# Edits to an antibody Fv directed at HPr from Lacrimispora indolis

The target is an HPr family phosphocarrier protein from Lacrimispora indolis. The site lies mainly on its β-strands, with adjoining loops and helices at the edges.

Target sequence: MEAFNFKVRVPVGIHVRNALLLSQKTVHYQSNIALHKGNRVANAKKLMDIMILRVRCGDEILFIMEGPDEKEMLNGVREFCEKNL

Starting Fv: VH: DVQLQESGPSLVKPSQTLSLTCSVTGDSFTYKIWSWIRKFPGNRLEYMGYVLYNGNTYYNPSLKSRISITRDTSKNQYYLDLNSVTTEDTATYYCANGSGVYWGQGTLVTVSA VL: DIVLTQSPATLSVTPGNSVSLSCRASQSVDNYLHWYQQKSHESPRLLIKAASTLVSGIPSRFSGSGSGTDFTLSINSVETEDFGMYFCQQSFQRPYTFGGGTKLEIK

The predicted pose of the binder on its target:
């Protein structure tokens, strides 16, 4: 089980384009991934689940990844967040 | 091979602070979640909270301002402090990793005058 | 808080028979529902992760099913080593919560 906490820097937050790119990134992995914002949680492989969270600039988010390739997923998700969010 | 082990006093007086240590071997604190769970007499389990690799915490609202979970990455340890204990805090305390695959052996803490 | 209600509270079974244990959530937990076994004087042992995924090293007579609010742990052909407490736990919403447990005992 791997966890990654990130503070969103991009002014638009997570909107349709970067939510789609995130879901496309995460579906490449076998592991499960949950995206937390406060008390709300989304399956980060599902675009609409991510969108419903309404993550904004400055929000603290937490990814929890669990499965056979969780470390590889963690590295991919970290890179995605640092470059796009 | 990941191993967790709780240590601390088995007896604490009411109104004092219960302080426990979890020692972690076989894993790093990097990108991990580390939890405290307790089991009351009568087989009721309560998730107390966690500390993240970066020091960020989450606490069960039922414990409010009484709980503090901290970590020391140089020692591969994390800690539970529970303030102002009463006899209702008598329980077996466990440390566990985020997945729930690895648990310490548990330590019974009795709160008694 | 999400309340997990386990039933029955106690289940008596003759070894060799099959059983099912129920866990019901007060609101959807998707598949973030996990099953633990705890024997006397032992730490909890994770059996099933994410509703239906058998944890490595757990016997294949254990299986899990369900999603949303209704979950079942099944044990085919109960063995004497299976007696003890069984807990469900959700990790969908903080605070994470446990069910009240089902005691599996010899009939």

All structures and outcomes here are computed predictions, not measurements. HC and LC mark the antibody's heavy and light chains, each numbered sequentially, and residues without either prefix belong to the target. Each variant is built on and compared with the reference, the best design up to that point.

## HC Ile33 to Leu and HC Asn54 to Asp

HC Ile33 (CDR-H1) rests against Ala3 and Ile64, and HC Asn54 (CDR-H2) hydrogen-bonds to Asn5. Predicted affinity after both edits stands above that of the starting design, and this variant becomes the reference. The leucine contacts Met1 instead, the aspartate only grazes Asn5, and HC Asn56 loses its hydrogen bond to Asn5. These contacts do not explain the gain, and neither edit can be credited alone.

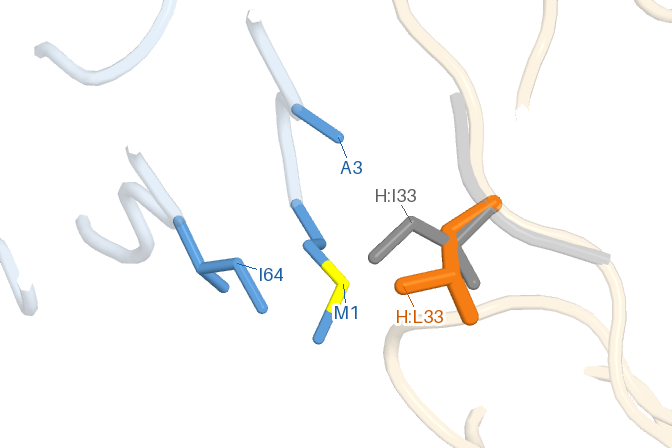
HC Ile33 to Leu near Met1, Ala3 and Ile64, with the old side chain gray, the new one orange and target residues blue. Dashes in these pictures mark polar contacts in a single prediction; a bond that most other predictions lack is treated as absent in the text.

## LC Tyr32 to Ile

LC Tyr32 (CDR-L1) lies against Asn32 and Ala34 and hydrogen-bonds to the backbone of Ile33 and Ala34. When isoleucine is introduced, predicted binding holds steady, and the reference is unchanged. The isoleucine makes no lasting contact, while LC Gln93 gains a hydrogen bond to the Asn39 backbone. The tyrosine's bonds may barely repay the cost of removing its hydroxyl from water.

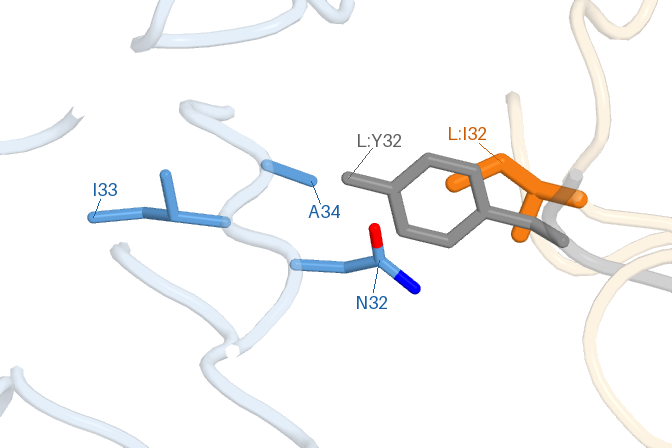
LC Tyr32 to Ile near Asn32, Ile33 and Ala34.

## HC Tyr58 to Asp

HC Tyr58 (CDR-H2) only brushes Asn39. The aspartate variant keeps its predicted affinity and is not adopted. The new side chain has no persistent partner, suggesting that this peripheral position contributes little.

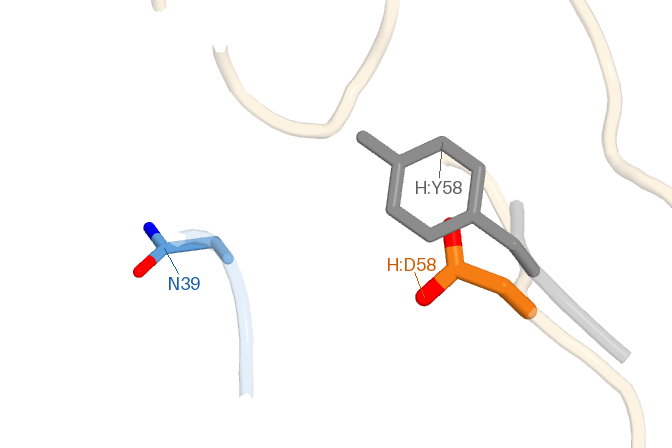
HC Tyr58 to Asp near Asn39.

## LC Asp30 to Ser

LC Asp30 (CDR-L1) hydrogen-bonds to Asn43. For the serine variant, predicted affinity stays level, so aspartate remains. The serine does not engage the target. The lost bond is probably worth little, as is common where water can substitute.

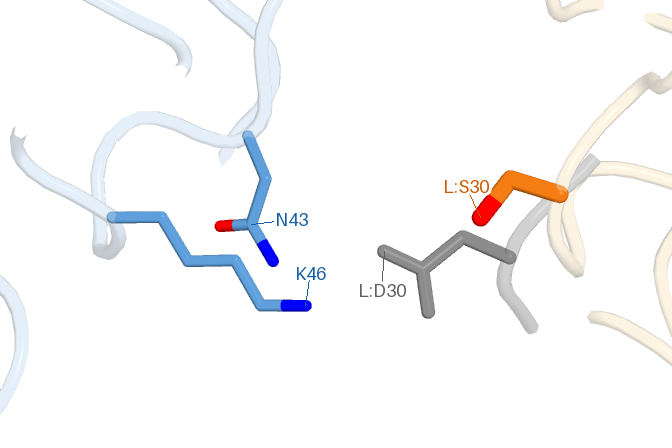
LC Asp30 to Ser near Asn43 and Lys46.

## HC Tyr31 to Glu

HC Tyr31 (CDR-H1) contacts Phe4, Leu74 and Arg78, hydrogen-bonds to Arg78, and forms a backbone-to-backbone hydrogen bond with Ala3. Predicted affinity after the edit stands below that of the reference, and tyrosine stays. Glutamate retains none of these contacts and forms no salt bridge with Arg78. Losing the backbone bond along with the ring's packing probably unseats this loop.

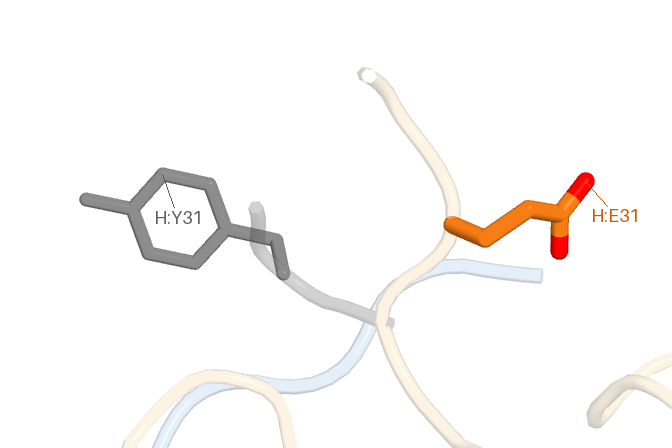
HC Tyr31 to Glu, with the old binder overlaid on the new pose and no target residue close enough to draw.

## HC Leu52 to Val and LC Ala50 to Glu

HC Leu52 (CDR-H2) sits against Asn5 and Leu62, while LC Ala50 (CDR-L2) just reaches Asn32. When both edits are introduced, predicted binding declines sharply, and they are discarded. The shorter valine only skims Ala3 and Leu62. The glutamate hydrogen-bonds to Asn32 but brings negative charge close to Glu66. Looser packing, repulsion or both may outweigh the contacts gained, which include HC Tyr50 against Leu62.

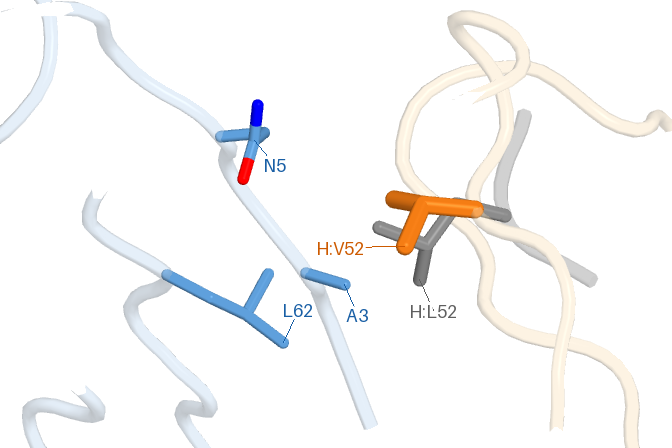
HC Leu52 to Val near Ala3, Asn5 and Leu62.

## LC Tyr32 to Phe

LC Tyr32 touches Asn32 and Ala34 and hydrogen-bonds to the target backbone there. The phenylalanine variant gains predicted affinity and becomes the reference. Its ring lies along Asn32, Ile33 and Ala34. LC Phe92 now reaches Ala42 and Asn43, and LC Arg94 hydrogen-bonds to His36. Phenylalanine plausibly keeps the packing that isoleucine loses, without having to bury a hydroxyl.

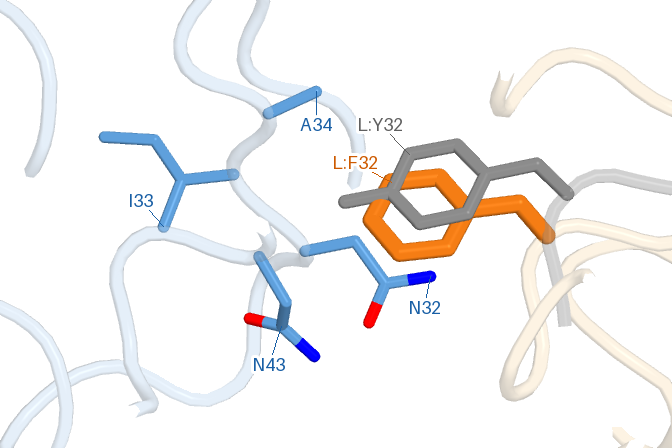
LC Tyr32 to Phe near Asn32, Ile33, Ala34 and Asn43.

## HC Ser99 to Asn and LC Asp30 to Gln

HC Ser99 (CDR-H3) lightly touches Met1 and Glu66. LC Asp30 hydrogen-bonds to Asn43 and now forms a salt bridge with Lys46, close to the like-charged Asp49. For the double variant, predicted affinity falls steeply, and neither edit is kept. The asparagine meets Met1, and the glutamine bonds to Asn43 but lacks the salt bridge. HC Tyr53 leaves Ala3, and LC Phe92 leaves Ala42 and Asn43. Since serine is tolerated at LC position 30 in an earlier reference, this wider loosening may matter more than the lost charge.

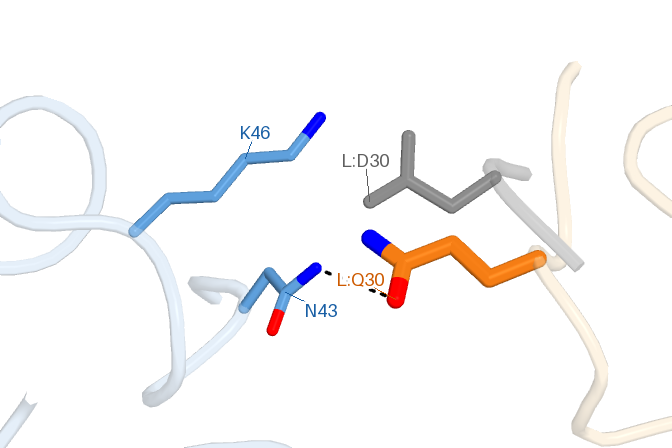
LC Asp30 to Gln near Asn43 and Lys46.

## HC Tyr53 to His

HC Tyr53 (CDR-H2) covers Ala3 and Phe4 and hydrogen-bonds to the Asn5 backbone. Predicted affinity after the edit stands below that of the reference, which is retained. Histidine makes only a glancing contact with Ala3. Its smaller, more polar ring apparently cannot both cover the strand and reach its backbone.

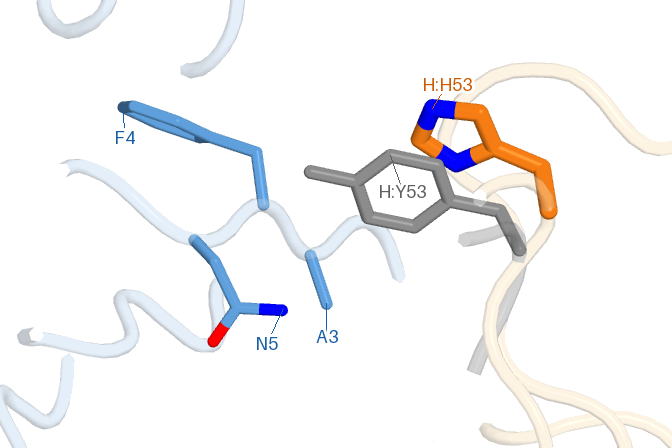
HC Tyr53 to His near Ala3, Phe4 and Asn5.

## LC Asp30 to Trp and LC Gln93 to Tyr

LC Asp30 interacts with Asn43 and Lys46 near Asp49, and LC Gln93 (CDR-L3) touches Val41. When both edits are introduced, predicted binding improves, giving a new reference. The tryptophan lies against Asn43 and Lys46, the tyrosine keeps the Val41 contact, and LC Phe92 extends to Ala34. Broader aromatic packing and removal of the charge beside Asp49 may both help, although the edits' shares cannot be separated.

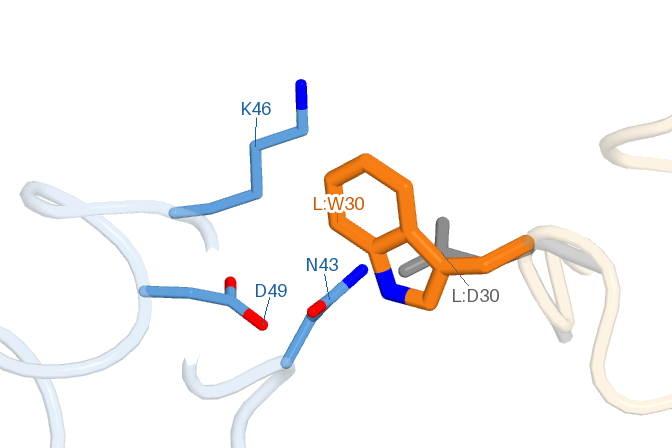
LC Asp30 to Trp near Asn43, Lys46 and Asp49.

## LC Phe92 to Val

LC Phe92 (CDR-L3) spans Ala34, Val41, Ala42 and Asn43. The valine variant loses predicted affinity and is set aside. Valine only grazes His36 and Val41. LC Trp30 gains Ala42 but loses Lys46, and LC Arg94 no longer bonds to His36. The large ring thus seems both to fill this patch and to position its neighbors.

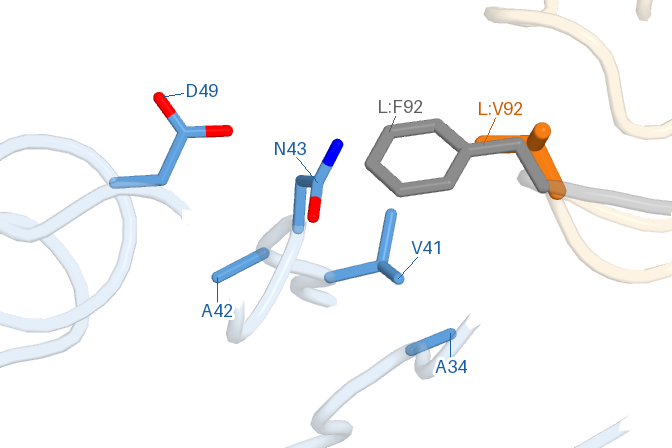
LC Phe92 to Val near Ala34, Val41, Ala42, Asn43 and Asp49.

## HC Leu33 to Ile and LC Phe92 to Ala

HC Leu33 touches Met1, and LC Phe92 covers the patch around Val41. For the double variant, predicted affinity falls steeply, so both residues stay. The restored isoleucine contacts Met1, Ala3 and Ile64, but the alanine scarcely reaches Val41. LC Trp30 again loses Lys46, and LC Arg94 its bond to His36. The valine result makes loss of the ring a likely cause, though the HC edit may contribute.

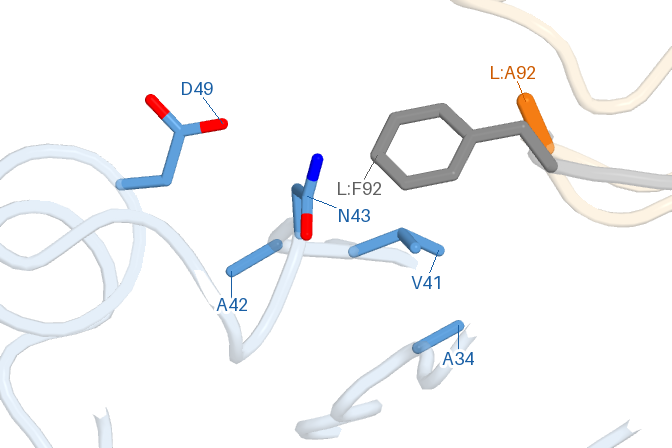
LC Phe92 to Ala near Ala34, Val41, Ala42, Asn43 and Asp49.

## HC Tyr31 to Arg

HC Tyr31 bonds to the Ala3 backbone and sets its ring against Phe4, Leu74 and Arg78. Predicted affinity after the edit stands level with that of the reference, which is unchanged. Arginine gives up the ring's contacts and places positive charge near Arg78, yet unlike glutamate it preserves the backbone bond. That bond may therefore matter more than the ring.

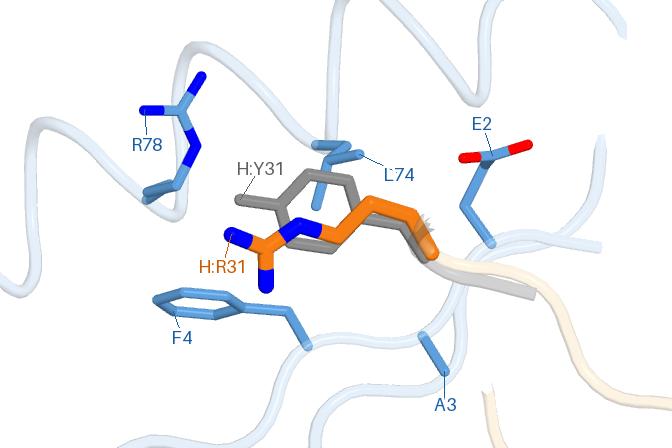
HC Tyr31 to Arg near Glu2, Ala3, Phe4, Leu74 and Arg78.

## LC Phe32 to Tyr and LC Arg94 to Lys

LC Phe32 lies along Asn32, Ile33 and Ala34. LC Arg94 (CDR-L3) rests against His36 and hydrogen-bonds to it and to the Gly38 backbone. When both edits are introduced, predicted binding holds steady, and neither is adopted. Tyrosine bonds to the Ile33 backbone, lysine touches His36 without arginine's hydrogen bonds, and LC Phe92 loses Ala34. The contacts do not explain why phenylalanine's earlier advantage is not evident here.

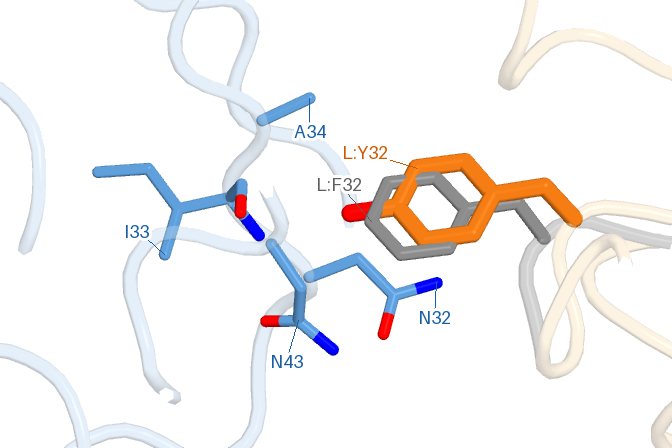
LC Phe32 to Tyr near Asn32, Ile33, Ala34 and Asn43.

## LC Trp30 to Arg and LC Arg94 to Tyr

LC Trp30 covers Asn43 and Lys46, while LC Arg94 engages His36 and Gly38. The double variant loses much predicted affinity and is dropped. The new arginine forms a salt bridge with Asp49, and the tyrosine bonds to His36 and touches Asn39. However, LC Phe32 loses Asn32 and Ile33, and LC Phe92 loses Ala34. The salt bridge seemingly cannot offset the disrupted packing, whichever edit causes it.

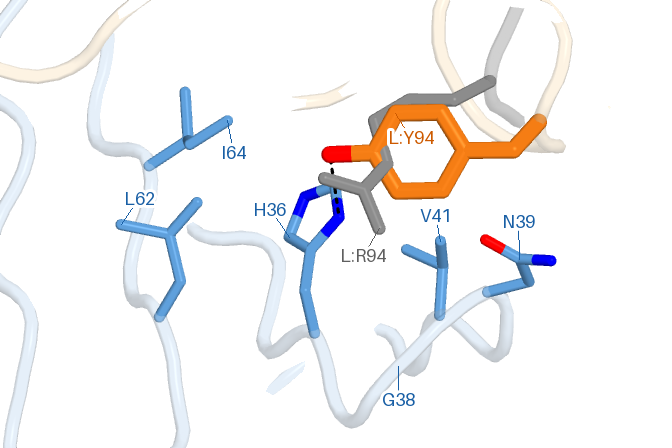
LC Arg94 to Tyr near His36, Gly38, Asn39 and Val41.

## HC Asp54 to Ser and LC Trp30 to Ser

In the reference, HC Asp54 hydrogen-bonds to Asn5, and LC Trp30 lies against Asn43 and Lys46. For the double variant, predicted affinity falls sharply, and the reference stands. HC Ser54 keeps the Asn5 bond, but LC Ser30 makes no stable contact. LC Phe32 loses Ile33, LC Phe92 loses Asn43, and LC Arg94 loses its His36 bond. This points to the missing tryptophan, without isolating it.

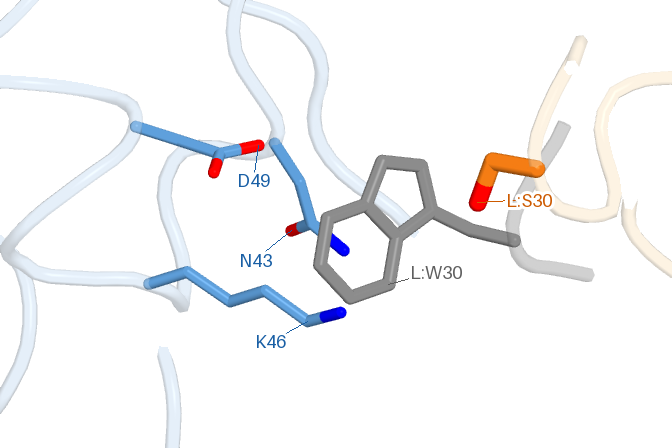
LC Trp30 to Ser near Asn43, Lys46 and Asp49.

## HC Tyr31 to Gln and LC Trp30 to Gln

HC Tyr31 engages Ala3, Phe4, Leu74 and Arg78, and LC Trp30 contacts Asn43 and Lys46. Predicted affinity after both edits stands below that of the reference, and neither is kept. LC Gln30 hydrogen-bonds to Asn43, Lys46 and Asp49, whereas HC Gln31 loses its hold on the target, backbone bond included. That loss echoes the glutamate variant, though removing the tryptophan may also cost.

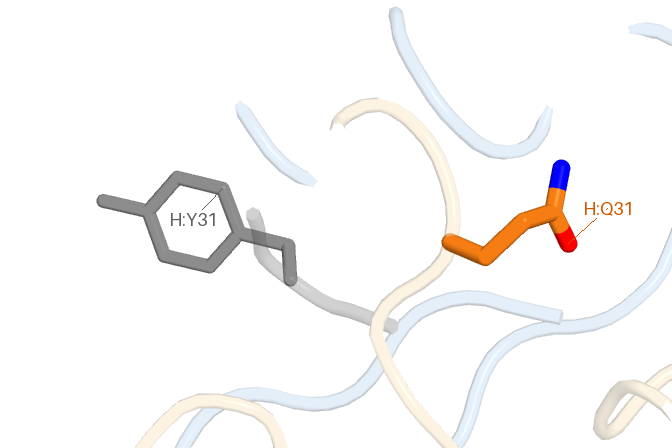
HC Tyr31 to Gln, with the old binder overlaid on the new pose and no target residue close enough to draw.

## The final design and what the target favors

The best design carries HC Ile33 to Leu, HC Asn54 to Asp, LC Asp30 to Trp, LC Tyr32 to Phe and LC Gln93 to Tyr. Its predicted affinity is far above that of the starting Fv, and its interface is modelled with confidence.

Final Fv: VH: DVQLQESGPSLVKPSQTLSLTCSVTGDSFTYKLWSWIRKFPGNRLEYMGYVLYDGNTYYNPSLKSRISITRDTSKNQYYLDLNSVTTEDTATYYCANGSGVYWGQGTLVTVSA VL: DIVLTQSPATLSVTPGNSVSLSCRASQSVWNFLHWYQQKSHESPRLLIKAASTLVSGIPSRFSGSGSGTDFTLSINSVETEDFGMYFCQQSFYRPYTFGGGTKLEIK

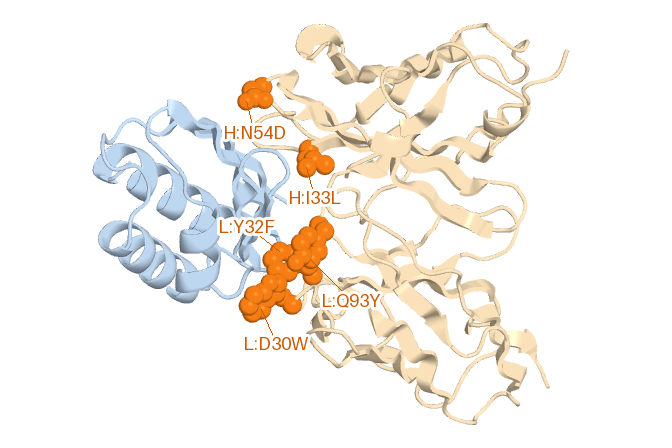
The final complex, with the target pale blue, the binder pale orange and side chains that differ from the start as orange spheres.

The predictions favor aromatic coverage of the surface from Asn32 to Lys46. LC Phe92 is the clearest requirement, and LC Phe32 suits the strand at Asn32 to Ala34, though its edge over tyrosine depends on context. LC Trp30 and LC Tyr93 are favored as a pair, and every variant lacking the tryptophan afterwards fares worse, always alongside another edit.

On the target's first strand, the predictions favor tyrosine at HC position 53 and a residue at HC position 31 that preserves the backbone bond to Ala3, as tyrosine and arginine do. HC Leu33 and HC Asp54 are likewise favored jointly. Salt bridges from HC Lys32 to Glu2 and LC Lys49 to Glu66 are present at both start and finish but are untested.

Edits to avoid are those that shrink LC Phe92 or HC Tyr53, or detach HC position 31. With less certainty, the predictions also disfavor shortening HC Leu52, placing an acid near Glu66, and trading aromatic packing for new hydrogen bonds or salt bridges.